Side-chain swaps in an antibody against a FeoA-like protein

The target was the ferrous iron transporter FeoA-like domain-containing protein from Alteromonadales.

Target sequence: MTLWELNKGETANVSHLWEHLDDSVSTRLVEMGFETDQNITCLRRSVFAGPLVIQIGDCVYSLEQKIAEQIFISTQETIS

Starting antibody Fv, with each chain numbered sequentially: VH: QVQLQESGPGLVKPSETLSLTCTVSGFSVSSSSWHWVRQAPGKGLEWLGVIYTDGHTTYNTPFTSRLTISVDTSKNQFSLKLSSVTAADTAVYYCARGSGSALAHWGQGTLVTVSS VL: EIVLTQSPDFQSVTPKEKVTITCRASQSVLRMLHWYQQKPDQSPKLLIKHASTLESGIPSRFSGSGSGTDFTLTINSLEAEDAATYYCQQRLRGPVTFGQGTKLEIK

Predicted complex (target, then binder):
């Protein structure tokens, strides 16, 4: 499941970034807070596959589909 | 309090498969990433790989063809299989819980000796 | 692969002295550098996350600093129980790597 699939009002935790991301992109995403186990909330989605707006801690980011599809997430686990 | 315990045979013959299990208590195996790390006698720490909550695995480059990490949720365990072992695989093997980019909880370690 | 080089490899130290261990990364790891203590015949123990954040239950004599490529672990007043091997570890992306270790012994 990728971040692009997160709907408005939903939360998830970052699992990992796509293994083949360019080094500079991966480094930038980590600087923004996309580290394993980081909690993320989807604040809104643009219509017509426009950018995804998400919250990480106190920061709000707008992400294009290409980037959001390269960030793997898990929804909160409640069952073993 | 999270506890991890490695188990498995302490002696493995060359060319065979090393198989270890980490039993997790105090935490759901489904709710974290899990790592294997080894330490050859008198040497430093060598990371082997990780399994994430979504089942994806990432292995350290030298091990990509020989290593399998898996989870058994019914037993609250995760495991390691390392095929085609040699004497160079003799080490203490640790399981660990991932916490962000760090390894927060470690098992006690189990020595595995590869010898004919 | 990001290589971590620690210095020194070995240090003989006197109790109550200040000890400094360095870790140098082959490329920037931002603040994604962590420190571990491993006492003889024990598993590693996480001391410091993200260069400078002390883990719960770790004595305040331990501190960390640095960002980018150069990092330092400091023990401000060494105790006898601090005799151990210390490792730095990074995971910005790709494989996790550890430094080669720094062994501290009591004089």
């Amino acid at each position: 499941m990728t971040l692009w699939e997160l709907n408005k009002g939903e939360t998830a935790n970052v699992s990992h970034l796509w293994e083949h991301l360019d080094d500079s992109v991966s480094t930038r995403l980590v600087e923004m807070g996309f580290e394993t186990d980081q909690n993320i909330t989807c604040l809104r989605r643009s219509v017509f596959a426009g950018p995804l707006v998400i919250q990480i801690g106190d920061c709000v980011y707008s992400l294009e589909q290409k980037i959001a599809e390269q960030i793997f997430i898990s929804t909160q686990e409640t069952i073993s | 309090q999270v506890q991890l315990q490695e188990s498995g045979p302490g002696l493995v013959k060359p060319s065979e498969t090393l198989s270890l299990t980490c039993t997790v208590s105090g935490f759901s195996v489904s709710s974290s990433s899990w790592h294997w790390v080894r330490q050859a006698p008198g040497k430093g720490l060598e990371w082997l790989g990780v399994i994430y909550t979504d089942g994806h695995t990432t292995y350290n480059t030298p091990f990509t063809s020989r290593l399998t990490i898996s989870v058994d949720t019914s037993k609250n365990q995760f495991s390691l299989k390392l095929s085609s072992v040699t004497a160079a695989d003799t080490a203490v093997y640790y399981c660990a819980r991932g916490s962000g980019s760090a390894l927060a909880h470690w098992g006690q370690g189990t020595l595995v000796t590869v010898s004919s | 692969e990001i290589v971590l080089t620690q210095s020194p490899d070995f240090q003989s130290v006197t109790p109550k002295e200040k000890v400094t261990i360095t870790c140098r990364a082959s490329q920037s790891v931002l603040r994604m550098l962590h420190w571990y203590q491993q006492k003889p015949d024990q598993s590693p123990k996480l001391l410091i996350k993200h260069a400078s954040t002390l883990e719960s239950g770790i004595p305040s004599r331990f501190s960390g600093s640095g960002s980018g490529t150069d990092f330092t672990l400091t023990i401000n007043s060494l105790e006898a129980e601090d005799a151990a091997t210390y490792y730095c570890q990074q995971r910005l992306r790709g494989p996790v790597t550890f430094g080669q270790g720094t062994k501290l012994e009591i004089k």

All structures and binding effects described here were computed, not measured.

1. Carrying heavy T53→Q, the predicted complex appeared less stable than that of the starting design, which remained the template. In CDR-H2, threonine had only grazed target S15 and S74. The longer glutamine may have fitted poorly, but the mutant could not be placed reliably enough to tell.

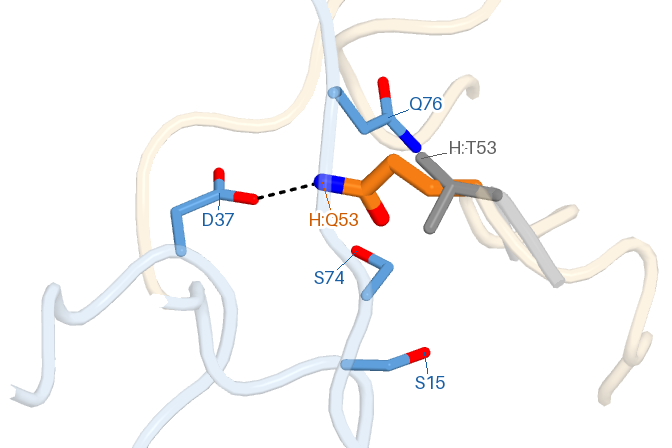
Heavy T53→Q, with the old side chain in gray, the new one in orange and target S15, D37, S74 and Q76 in blue. Dashes in these pictures mark polar contacts in a single prediction; the discussion ignores those that don't recur across predictions.

2. For light L30→R, the call was that predicted binding fell sharply. This CDR-L1 leucine had rested against target T27, V30 and E31, on a helix. The arginine mutant gave no trustworthy pose, so it is only an inference that this patch suited a nonpolar side chain better than a long, charged one.

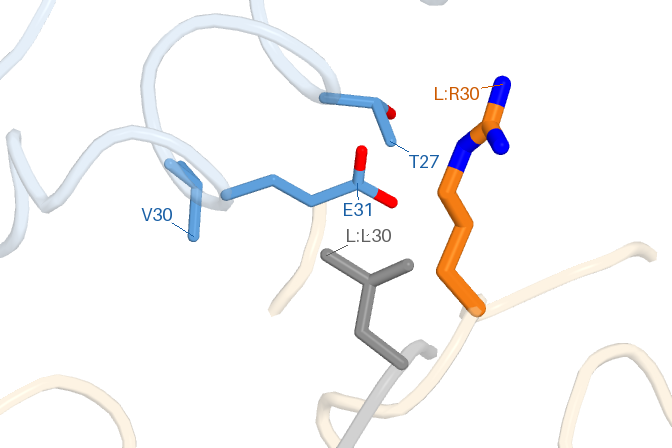
Light L30→R beside target T27, V30 and E31.

3. I judged light R93→G a major loss for predicted binding. In CDR-L3, arginine had lain against target D23 and S26 and formed a salt bridge with D23. Glycine has no side chain to do either, a likely cause of the drop, although the mutant's placement was uncertain.

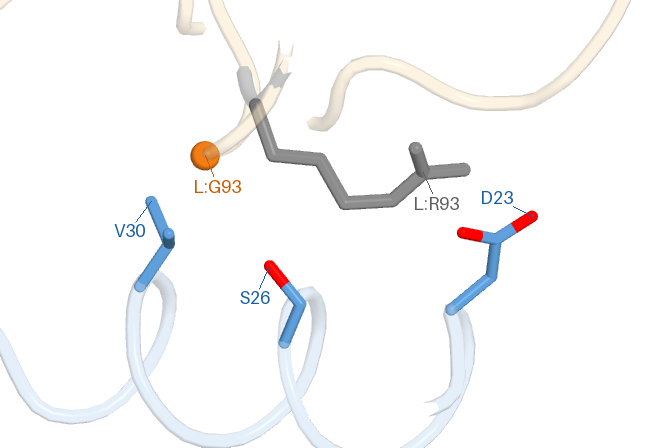
Light R93→G beside target D23, S26 and V30.

4. Introducing heavy H56→Y improved predicted binding, and this mutant became the template. The CDR-H2 histidine had touched target H16 and F72. Tyrosine kept H16, gave up F72 and hydrogen-bonded to target E19, while heavy T58 lost its own bond to that glutamate. A ring tipped with a hydroxyl probably helped by serving both the histidine and the carboxylate.

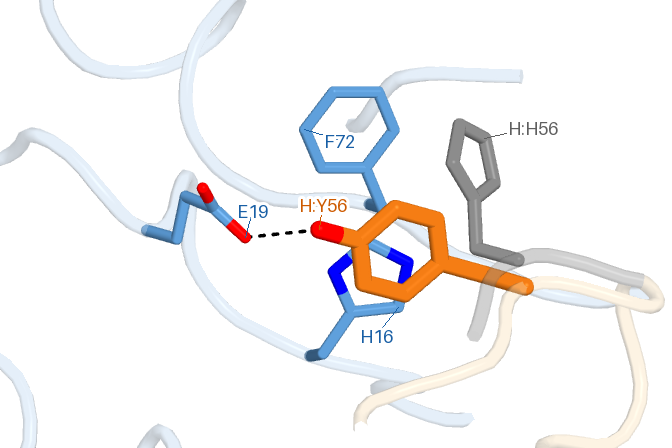
Heavy H56→Y with target H16, E19 and F72.

5. With light P95→K, the modelled complex appeared more stable than the template's, so the swap was carried forward alongside heavy Y56. Neither proline nor lysine at this CDR-L3 position touched the target consistently. Nearby, light L92 shifted from target V30 to T27, light R93 gained packing against target S26, and light L30 left target T27. Replacing a rigid proline may have let the loop settle differently, but no direct contact explained the gain.

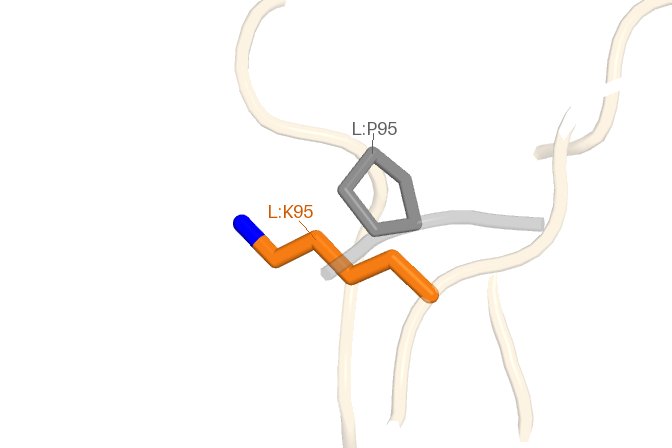
Light P95→K, with no target residue near enough to be drawn.

6. The verdict on heavy D54→Q was a steep fall in predicted binding. The CDR-H2 aspartate had merely brushed target S15 and H16, whereas glutamine hydrogen-bonded to the backbone of target I73. Heavy Y56 picked up target F72 but lost its bond to E19, heavy F27 lost its contact with target I79, and light L92 left target T27. The new bond apparently cost more elsewhere than it earned.

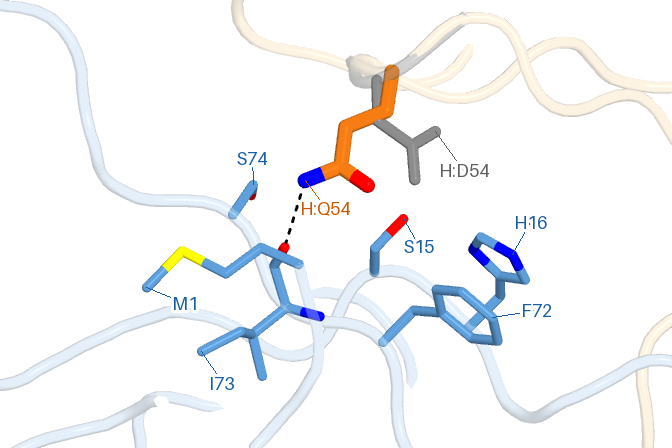
Heavy D54→Q with target S15, H16, F72 and I73.

7. I rated light R93→S a setback for predicted binding. In this template, arginine hydrogen-bonded to target T27 in addition to its packing and its salt bridge with target D23. Serine only skimmed target S26, and light L92 also came off target T27. A short, neutral side chain seemed unable to replace arginine's reach and charge.

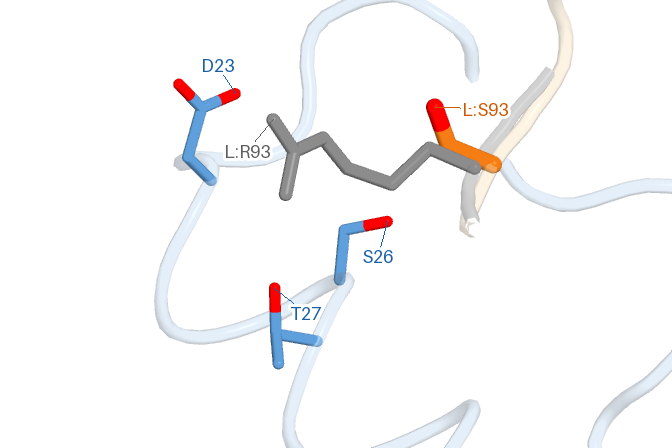
Light R93→S near target D23, S26 and T27.

8. Putting in heavy T53→Y brought no real shift in predicted binding, and the template kept threonine. That residue now hydrogen-bonded to target S74. Tyrosine instead leaned on S74 and bonded to target D37, while light L30 regained target T27. The exchanges seemed to balance, which suggests that size alone had not been glutamine's problem here.

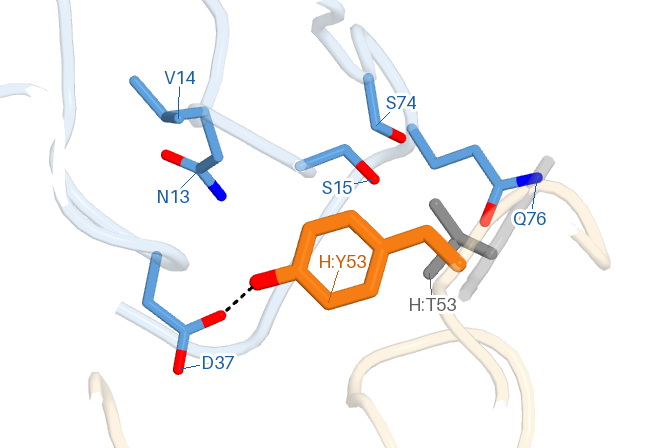
Heavy T53→Y near target S15, D37, S74 and Q76.

9. Carrying heavy Y56→K, the computed complex appeared far less stable than the template's. Lysine still touched target H16 but lacked tyrosine's hydrogen bond to target E19, and heavy S101 stopped packing against target E35. Placing a positive charge near a glutamate did not produce a salt bridge, perhaps because the flexible lysine could not hold its tip in place as the ring had.

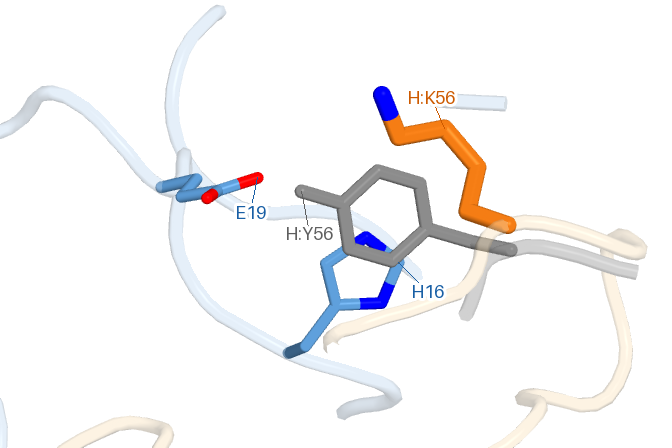
Heavy Y56→K beside target H16 and E19.

10. For heavy Y56→H, the call was that predicted binding went down. Restoring histidine kept target H16 and recovered F72, but gave up the bond to E19, and heavy Y52 lost its packing against target S15. Histidine's milder penalty compared with lysine's suggests that a ring was useful in itself, with tyrosine's hydroxyl adding more.

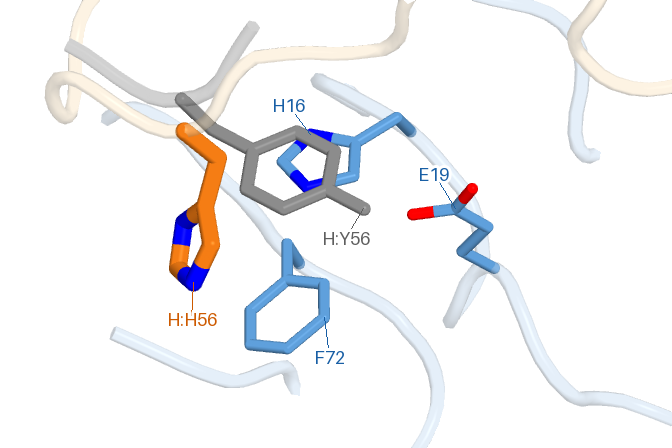
Heavy Y56→H beside target H16, E19 and F72.

11. I counted light R93→N as a loss for predicted binding. Asparagine made a hydrogen bond to target S26, in place of arginine's packing, its salt bridge to target D23 and its bond to target T27. Taken with glycine and serine, this suggested that the site wanted a long, positive side chain, and that polarity alone was insufficient.

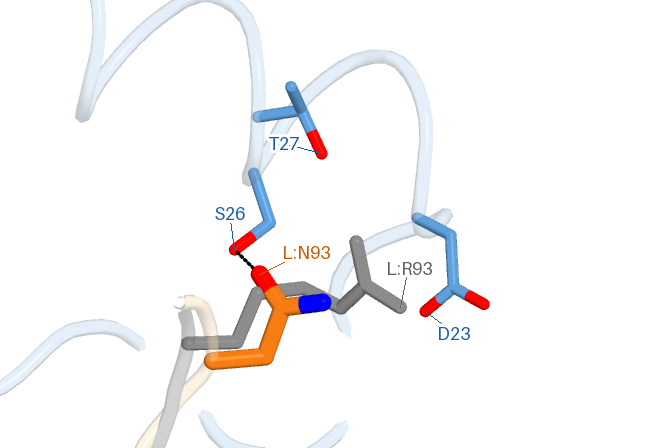
Light R93→N with target D23, S26 and T27.

12. Introducing heavy Y52→N caused a large decline in predicted binding. The CDR-H2 tyrosine had lain against target S15 and H16. Asparagine bonded to the S15 backbone, and heavy D54 also gained a bond to that serine. However, heavy S101 lost its hydrogen bonds to target E35, and heavy F27 left target I79. The aromatic ring may have helped seat the other heavy-chain loops.

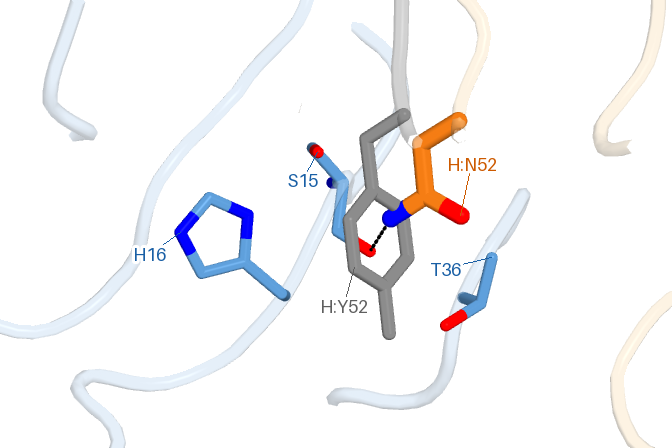
Heavy Y52→N with target S15, H16 and T36.

13. With light H50→S, the modelled complex appeared less stable than the template's. This CDR-L2 histidine had both pressed against target E35 and hydrogen-bonded to it, whereas serine made no lasting contact. Heavy S101 lost its hold on the same glutamate, suggesting that the two chains supported each other there.

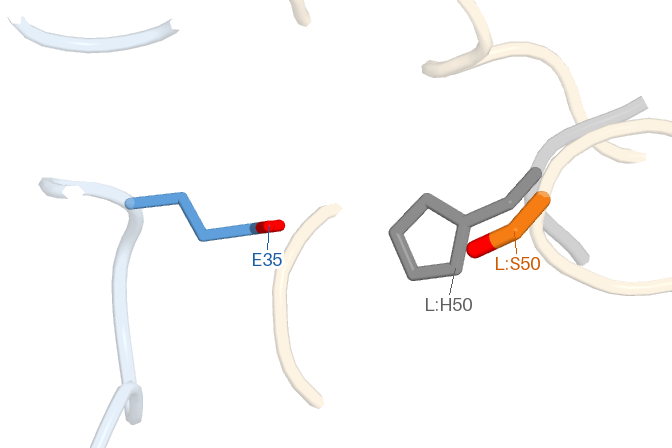
Light H50→S beside target E35.

14. The verdict on heavy S99→T was that predicted binding stayed about flat, so serine was retained. Both residues made only glancing contact with target D37 from CDR-H3. Threonine's extra methyl group apparently found little to gain or disturb.

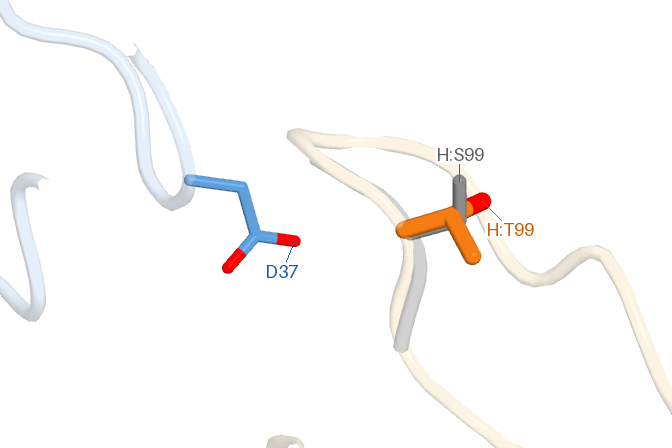
Heavy S99→T beside target D37.

15. I judged heavy G100→V a step down in predicted binding. Valine preserved this CDR-H3 residue's backbone hydrogen bond to target D37 and added packing against target E35, but heavy F27 lost target I79. A branched side chain may have strained a loop shape that glycine adopted easily, though the local contacts did not explain the decline.

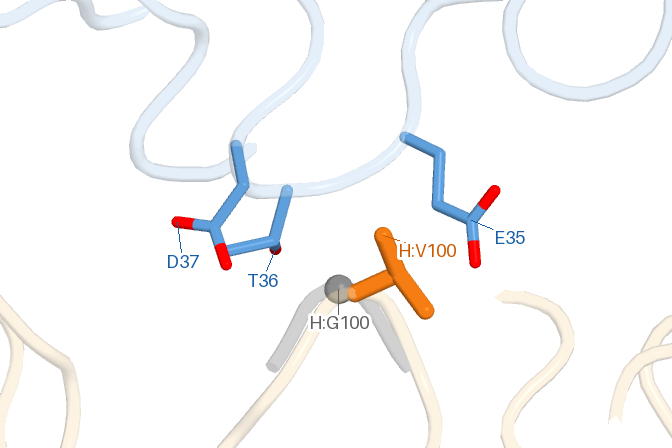
Heavy G100→V near target E35, T36 and D37.

16. Putting in light L30→V lowered predicted binding, and the template stood. Leucine had spanned target V30 and E31, while the shorter valine reached only E31. Light L92 picked up target V30, evidently without making up the difference. Together with the arginine result, this pointed to a need for both nonpolar character and leucine's length.

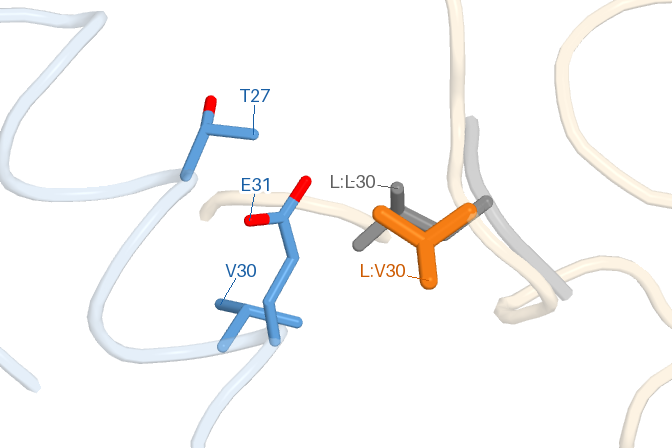
Light L30→V near target T27, V30 and E31.

The best design overall carried heavy H56→Y and light P95→K. It was predicted to bind far better than the starting antibody, with moderate confidence in its modelled interface.

Final sequence: VH: QVQLQESGPGLVKPSETLSLTCTVSGFSVSSSSWHWVRQAPGKGLEWLGVIYTDGYTTYNTPFTSRLTISVDTSKNQFSLKLSSVTAADTAVYYCARGSGSALAHWGQGTLVTVSS VL: EIVLTQSPDFQSVTPKEKVTITCRASQSVLRMLHWYQQKPDQSPKLLIKHASTLESGIPSRFSGSGSGTDFTLTINSLEAEDAATYYCQQRLRGKVTFGQGTKLEIK

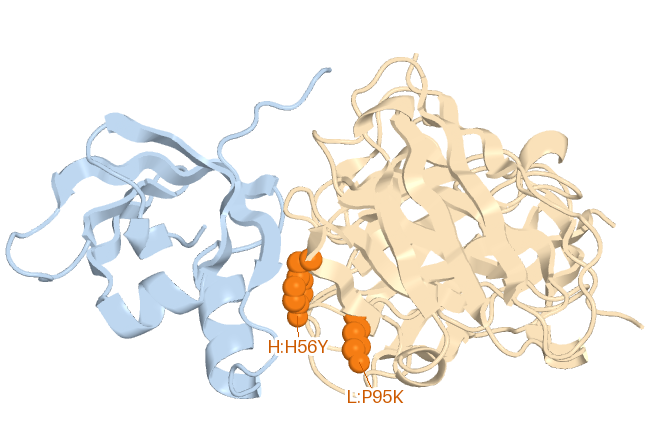
The whole final complex, with the target in pale blue, the antibody in pale orange and the side chains from heavy H56→Y and light P95→K as orange spheres.

The predictions favored a binder that held three patches of this target together. Around target S15, H16 and E19, they favored tyrosines at heavy 52 and 56, with rings for packing and, at 56, a hydroxyl for E19. At target E35 and D37, they favored histidine at light 50 and glycine at heavy 100, supported by the hydrogen bonds of heavy S101, which was never swapped. Along the target helix, they favored a long, positive arginine at light 93 for target D23 and a nonpolar leucine at light 30 for target V30 and E31. Light M32, light L92 and heavy F27 supplied further packing but went untested.

Away from direct contact, lysine was preferred to proline at light 95. Heavy 53 accepted threonine or tyrosine, and heavy 99 accepted serine or threonine. The swaps to avoid were those that shortened the main contact residues, put a positive charge at light 30 or heavy 56, added bulk at heavy 100, or placed glutamine at heavy 53 or 54. A new hydrogen bond was no guarantee of better predicted binding, especially when established contacts were lost along with it.